# Editing a nanobody against a Jatrophihabitans helix-turn-helix protein

The starting design is a 121-residue nanobody (VHH) that lies against a largely hydrophobic, helical face of a helix-turn-helix protein from Jatrophihabitans. All structures and binding effects here are computed, and none of the binders has been made or assayed.

Target: MQMRVRDLAALTAYVRLLGVSQRRLAGDAGVGHATVNHLLSGRRRHCSAETAAAIERALGCPSGLFFEPVDPVEARVLATRRVTR

Starting design: EVQLVESGGGTVQPGGSLRLSCEVSGTGINILLMGWDRQAPGKQRELVATIISGYGAMYADSVKGRFAISRDKDKNTVYLEMNNLKPEDTAVYYCDVGSFPRGSRRLPSSWGQGTQVTVSS

The predicted pose of the binder on its target:
């Protein structure tokens, strides 16, 4: 299942409020630093459900706050693209 | 320890309005976000609205333009003003918070009983 960033400005504001670096967030979530950087910069809006859950767990925020499921048609299109790190 | 008490639910006609309140009391932990989620019978709990300290509010797409979240720091209270209510808004509404220090998780909504909102014609 593919997820998308619900509100990039809110996500970046919360990361800033917590004072956690992108490097630390990536480590805590068990995901690549480039993945976190691209999601937080807006270069990438989508990720796997596993990645989204790991980031939200590392942030200590409610599940589904910053990432939402994509609709079935959009998910099908994303599944045919190359997986990005 | 943090306590959450939801109130303000009730039954209204479609197009009606309600104002939910959530009072947060307890230890002196710093609350970084406060918000609402909801659960209708047979459905998964879903985000409704959240207010983030120093930033502002986020809303689920289904409630944008109809619901407004606000916070009273003096009372540590969050409000949800619900306007133009629809039958699909019928659910139990739960208050939640995300706290400081680092690594703190939002408190489970099971601390409060939630408050029922019913929209019926």
């Amino acid at each position: 299942m593919q997820m998308r960033v619900r509100d990039l400005a809110a996500l970046t504001a919360y990361v800033r409020l917590l004072g956690v670096s992108q490097r630390r967030l990536a480590g805590d979530a068990g995901v690549g630093h480039a993945t976190v950087n691209h999601l937080l910069s807006g270069r990438r809006r989508h990720c796997s459900a596993e990645t989204a859950a790991a980031i939200e767990r590392a942030l200590g925020c409610p599940s589904g706050l910053f990432f939402e499921p994509v609709d079935p048609v959009e998910a099908r299109v994303l599944a045919t693209r190359r997986v990005t790190r | 320890e943090v306590q959450l008490v939801e109130s303000g639910g009730g039954t209204v006609q479609p197009g009606g309005s309600l104002r939910l309140s959530c009072e947060v009391s307890g230890t002196g932990i710093n609350i970084l976000l406060m918000g609402w989620d909801r659960q209708a019978p047979g459905k998964q709990r879903e985000l409704v609205a959240t207010i983030i300290s120093g930033y502002g509010a986020m809303y689920a797409d289904s409630v944008k333009g109809r619901f407004a979240i606000s916070r009273d720091k003096d009372k540590n209270t969050v409000y949800l003003e619900m306007n133009n209510l629809k039958p699909e808004d019928t659910a139990v509404y739960y208050c939640d918070v995300g706290s400081f220090p680092r690594g703190s998780r939002r408190l489970p909504s099971s601390w409060g009983q939630g408050t029922q909102v019913t929209v019926s014609s």

Residues are numbered sequentially along each chain, not by an antibody scheme. The binder's CDR2 (T50, I52, Y55, M58) covers target R6, A9, A10, A13, L65 and F66, with framework L47 alongside. In CDR1, L32 and L33 reach target Y14, L17 and P62, and CDR3's R106 also meets P62. Binder D61 and R102 lie near like charges, target E68 and R24 respectively. Every edit is to the binder.

## 1. M58→I and D96→Y

With M58→I and D96→Y, the variant is predicted to bind far better and becomes the running best. I58 keeps methionine's contacts with target A10, L65 and F66 but gives up R6. In CDR3, D96 had no steady partner, whereas Y96 rests against target P62, which binder L33 releases. Aromatic rings stack well on proline, though this pairing cannot apportion the gain.

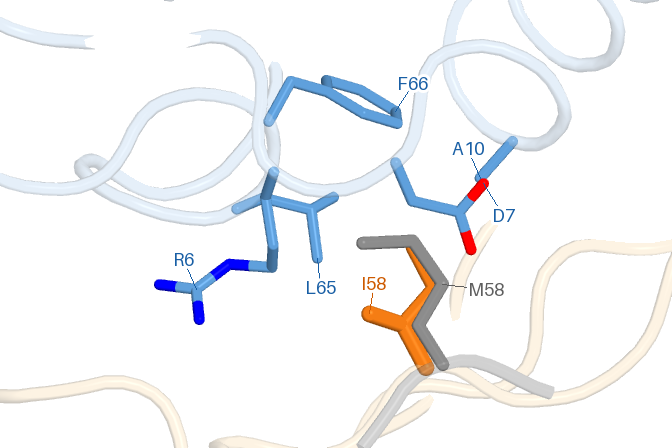
M58→I near target R6, A10, L65 and F66, with the old side chain gray, the new one orange and target residues blue. Dashes in these pictures mark polar contacts in a single prediction; some don't hold up in repeat predictions, and the text doesn't count them.

## 2. N30→Q, Y55→F and S99→F

Together, N30→Q, Y55→F and S99→F improve predicted binding, and all are carried forward. F55 covers target A9, A10 and A13 as tyrosine did, so those contacts need no hydroxyl. Positions 30 and 99 make no steady contact before or after. Binder P101 gains target L18 while I52 loses Y14, and no single edit can be credited.

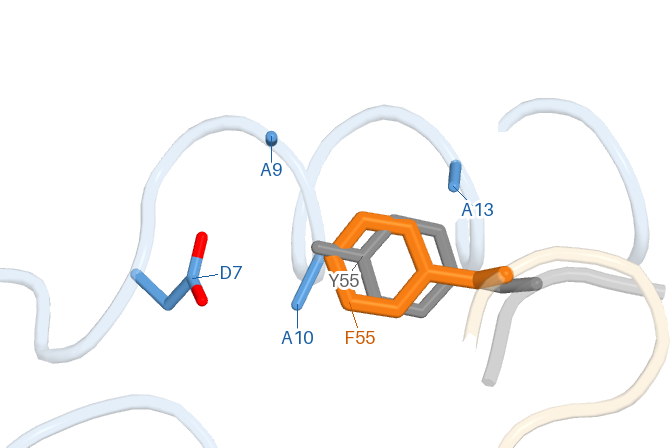
Y55→F beside target A9, A10 and A13.

## 3. L33→I and F100→M

Combining L33→I with F100→M leaves predicted binding about the same, and the running best stands. Either isomer at 33 contacts target Y14. M100 only grazes target L17, where F100 sat firmly, at no evident net cost.

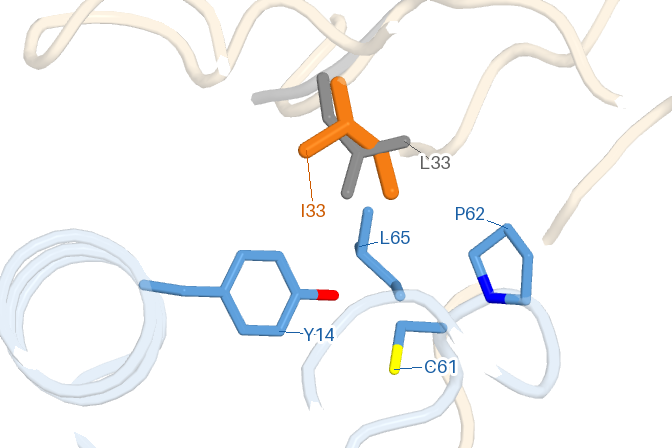
L33→I near target Y14, P62 and L65.

## 4. F99→Y and P101→T

The CDR3 edits F99→Y and P101→T make little predicted difference and are not kept. Position 99 still has no steady partner. T101 loses proline's contact with target L18, but binder F100 takes it up, perhaps compensating. Binder R105 also approaches the like-charged target R24.

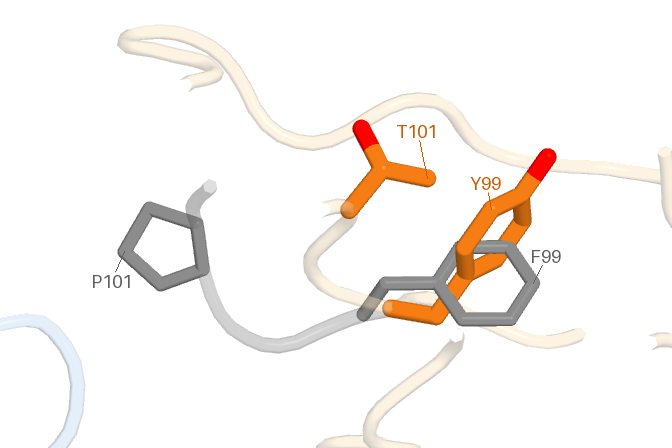
P101→T and F99→Y, with the old binder laid onto the new pose.

## 5. F55→M

The F55→M variant is predicted to bind worse and is dropped. Methionine keeps target A10 and A13 but shifts from A9 toward Y14 and L17, while binder I52 trades F66 for Y14. A flat ring may cover the small alanine side chains better than a flexible chain does.

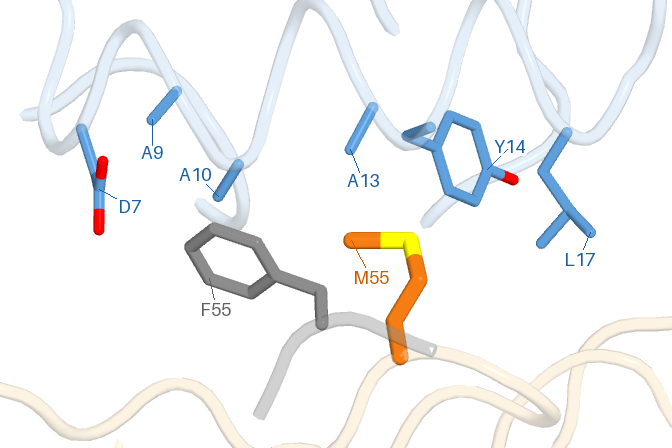
F55→M among target A9, A10, A13, Y14 and L17.

## 6. I52→F

I52→F weakens predicted binding, so isoleucine stays. I52 contacts target F66, whereas the ring lies against Y14 instead. Shape, beyond hydrophobicity alone, seems to matter here.

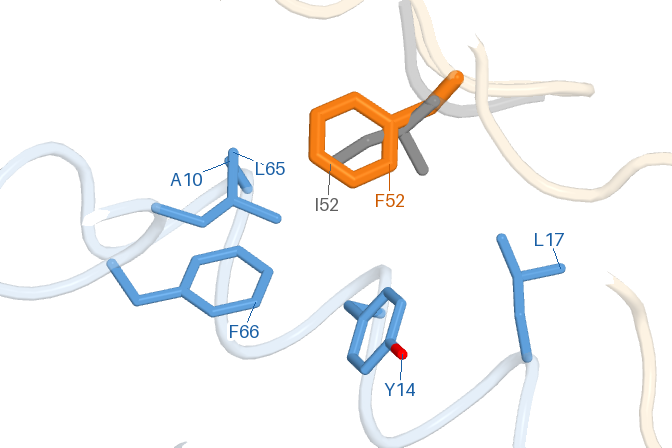
I52→F near target Y14 and F66.

## 7. Y96→V

With Y96→V, the design is expected to bind worse, and tyrosine is retained. Valine still reaches target P62, but binder W111 loses that proline as L33 regains it. The larger ring probably fills this part of the interface more completely.

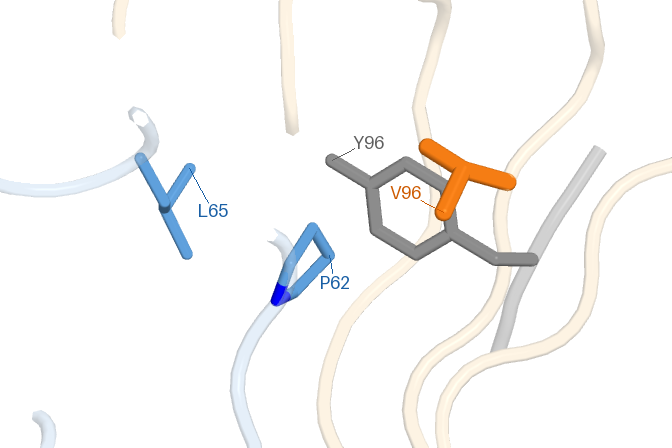
Y96→V beside target P62 and L65.

## 8. F55→L

F55→L lowers predicted binding and is discarded. Leucine holds target A13 but leaves A9 and A10 for Y14 and L17, and binder I52 again loses F66. The resemblance to methionine suggests that a ring is what keeps CDR2 seated over the alanines.

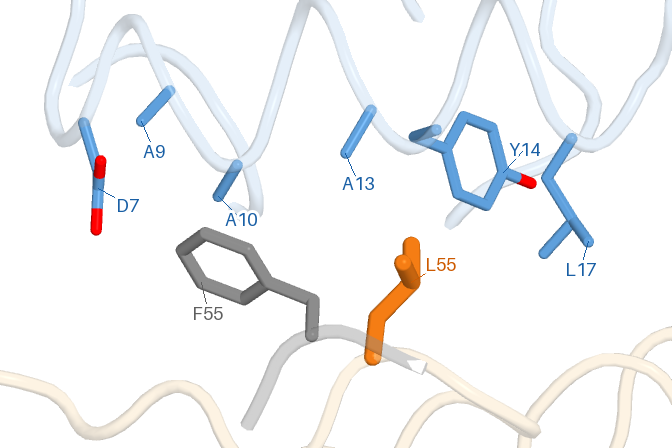
F55→L among target A9, A10, A13, Y14 and L17.

## 9. P101→A

Predicted binding is essentially unchanged by P101→A, which is not adopted. Alanine lacks proline's contact with target L18, and binder F100 steps in as it did with threonine. Binder L32 loses target Y14, and R105 nears R24. The proline appears dispensable.

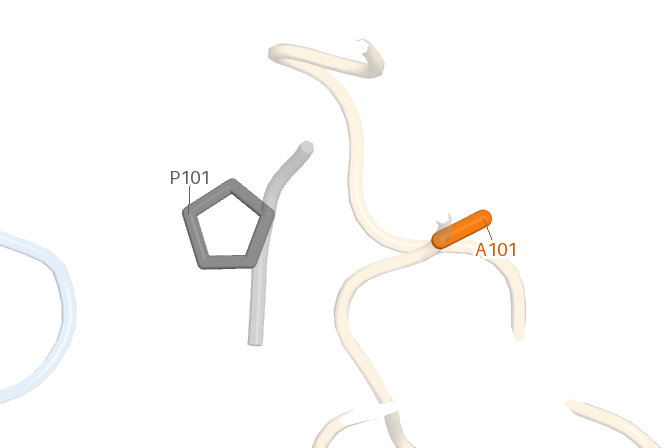
P101→A, with the old binder laid onto the new pose.

## 10. I52→S

The I52→S variant is modelled as binding worse and is set aside. Serine leaves target F66 and only brushes Y14 and L17. Binder F55 moves off target A9 and A13 toward Y14 and F66, as though filling the vacated space. A small polar side chain seems ill suited to this hydrophobic spot.

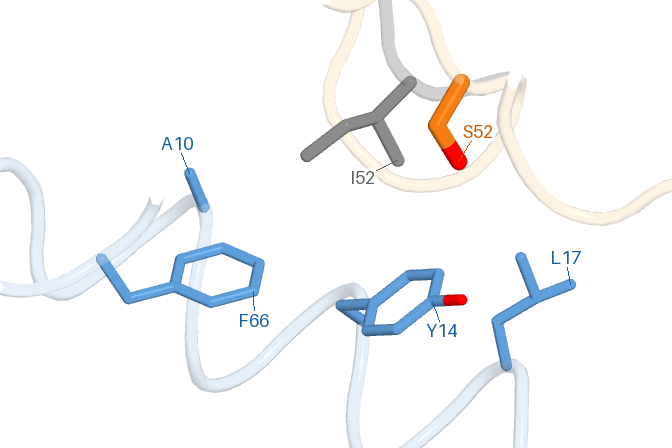
I52→S near target Y14, L17 and F66.

## 11. Q30→R, I58→M and R106→P

Q30→R, I58→M and R106→P together are predicted to bind worse, and none is kept. Position 30 remains without a steady partner, while M58 adds target R6 and A10 to the L65 contact. P106 keeps target L18 and gains L59, but forfeits arginine's salt bridge with D28 and hydrogen bond to the A58 backbone. Those losses may outweigh binder S109's new contacts with target G60 and P62, although the edits are not separated.

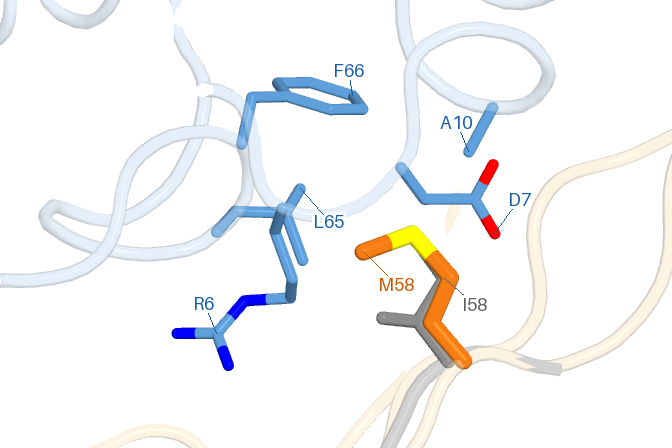
I58→M near target R6, A10, L65 and F66.

## 12. T50→Y

With T50→Y, the design is predicted to bind better and becomes the running best. Threonine contacted only target L65, while tyrosine spans L65 and P62. Binder L33, L47 and I52 also gain target P62, L65 and Y14, respectively. The ring plausibly fills a gap and tightens the packing around it.

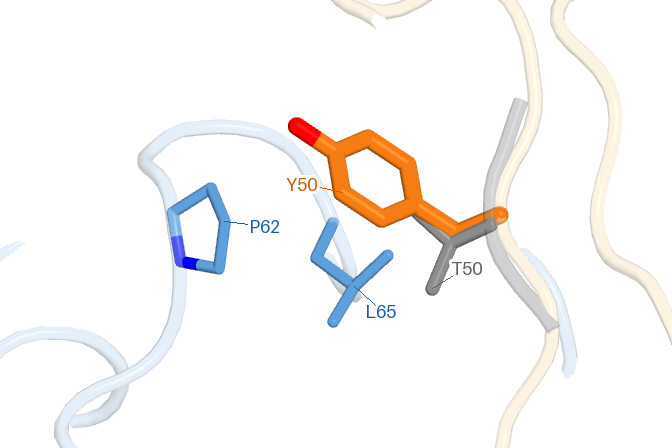
T50→Y beside target P62 and L65.

## 13. P108→L

P108→L strengthens predicted binding and joins the running best. Neither residue contacts the target steadily, so the effect is probably indirect, perhaps through freeing the CDR3 backbone from proline's constraint. Binder L107 now meets target G60, and F100 moves from L17 to L18, which P101 releases.

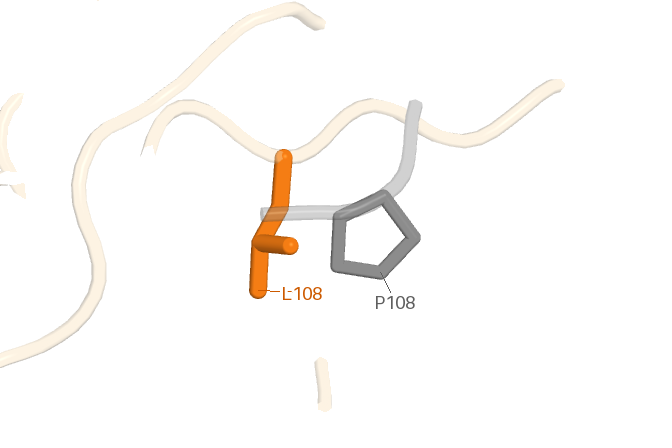
P108→L in the binder's CDR3.

## 14. F55→L

In this newer background, F55→L is predicted to bind worse, and phenylalanine stays. Leucine retains only target A13, losing A9 and A10. Binder R105 gains a hydrogen bond to the target L17 backbone, but L32 loses L18 and L47 loses R6. Coverage of the alanines again seems important.

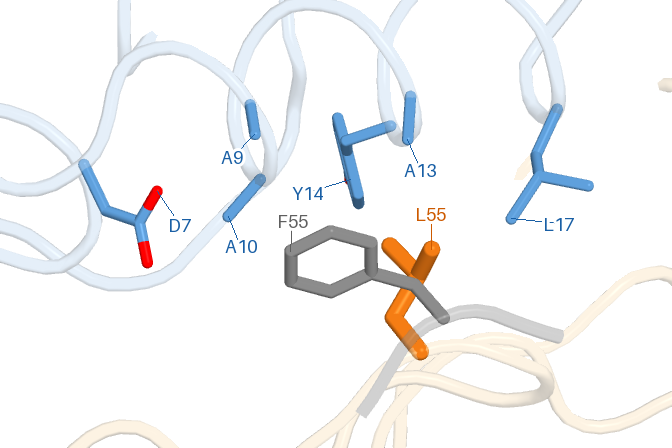
F55→L near target A9, A10 and A13.

## 15. Y59→N

Y59→N is about neutral for predicted binding and is not carried forward. Both side chains merely skim target R6, consistent with a peripheral position in CDR2. Binder L47 loses its own R6 contact without apparent penalty.

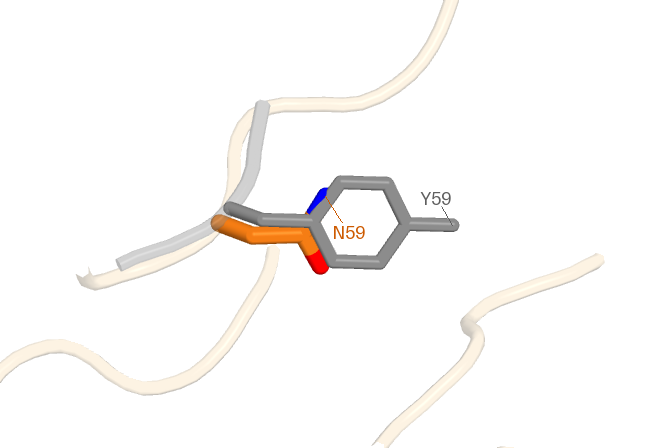
Y59→N in the binder's CDR2.

## 16. Y50→S and F100→Y

Pairing Y50→S with F100→Y gives far worse predicted binding, and both are dropped. S50 loses target P62 and scarcely reaches L65, while Y100 has only a slight hold on L18, which F100 contacted firmly. Binder L32 also loses L18, and Y96 loses a hydrogen bond to the target G60 backbone. Variant 12 makes the missing ring at 50 a likely cause, but Y100 may contribute.

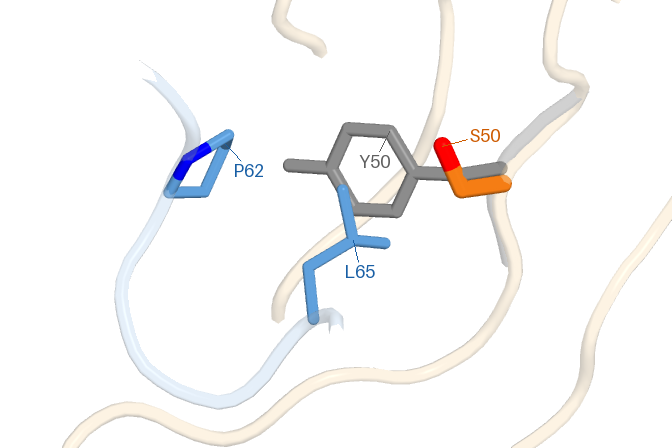
Y50→S beside target P62 and L65.

## 17. Y96→V

Applied to the current running best, Y96→V is predicted to bind far worse and is rejected. Tyrosine here both lies against target P62 and hydrogen-bonds to the G60 backbone. Valine has no hydroxyl and hardly reaches P62. Binder L32, L33 and I52 also lose target L18, L65 and A10, respectively. The lost hydrogen bond may explain why the penalty exceeds that in variant 7.

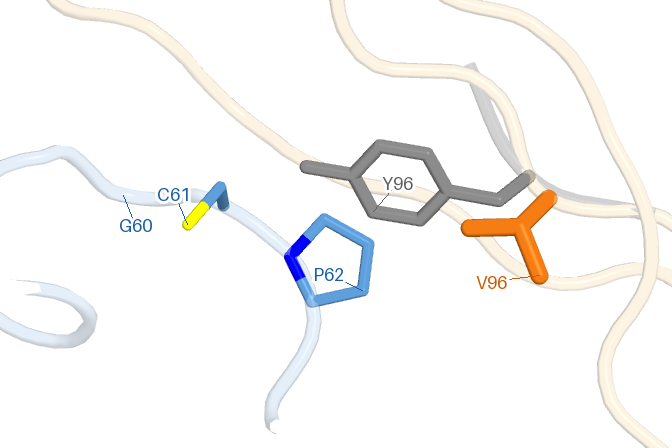
Y96→V near target G60, C61 and P62.

## 18. I52→Y, F55→I and I58→L

The CDR2 edits I52→Y, F55→I and I58→L sharply reduce predicted binding and are not kept. Y52 keeps target A10 but exchanges Y14 and F66 for A13 and L17. I55 has no steady contact where F55 covered the alanines, while L58 preserves isoleucine's contacts and adds target D7. Earlier single edits point toward positions 52 and 55, though this variant isolates neither.

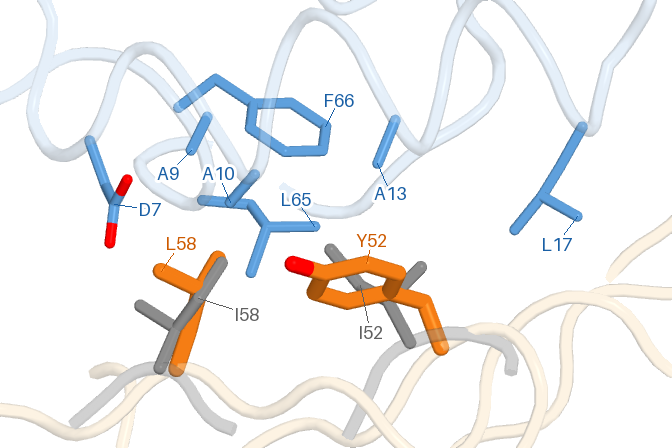
I58→L and I52→Y near target D7, A10, A13, L17, L65 and F66.

## The best design and what the target favors

Variant 13 is the best overall, carrying N30→Q, T50→Y, Y55→F, M58→I, D96→Y, S99→F and P108→L. It is predicted to bind far better than the starting design, with a confidently modelled interface.

Final design: EVQLVESGGGTVQPGGSLRLSCEVSGTGIQILLMGWDRQAPGKQRELVAYIISGFGAIYADSVKGRFAISRDKDKNTVYLEMNNLKPEDTAVYYCYVGFFPRGSRRLLSSWGQGTQVTVSS

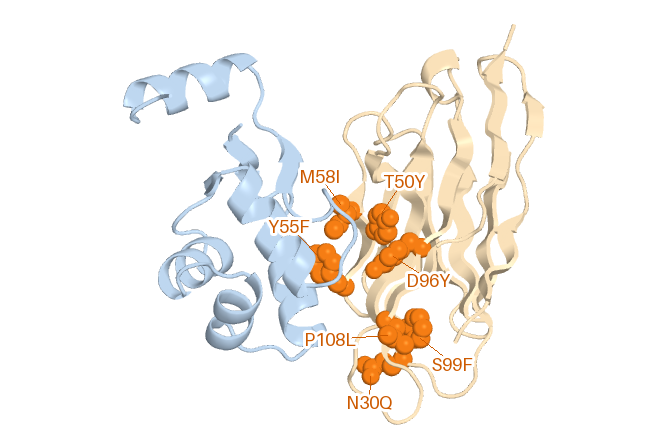
The whole final complex, with the target pale blue, the binder pale orange and side chains that differ from the start as orange spheres.

The predictions favor a closely fitted hydrophobic surface with aromatic rings at binder positions 50, 55 and 96. Y50 spans target P62 and L65, F55 covers A9, A10 and A13, and Y96 rests on P62 while hydrogen-bonding to the G60 backbone. Isoleucine is favored at 52, against target A10, Y14 and F66. I58 sits well against A10, L65 and F66, though it is never tested alone. Leucine is preferred to proline at 108, apparently indirectly.

Binder positions 59 and 101 look tolerant, and the like-charge pairing of binder D61 with target E68 remains untested. The predictions argue against aliphatic replacements at 55, valine at 96, small side chains at 50, and either a bulky ring or serine at 52.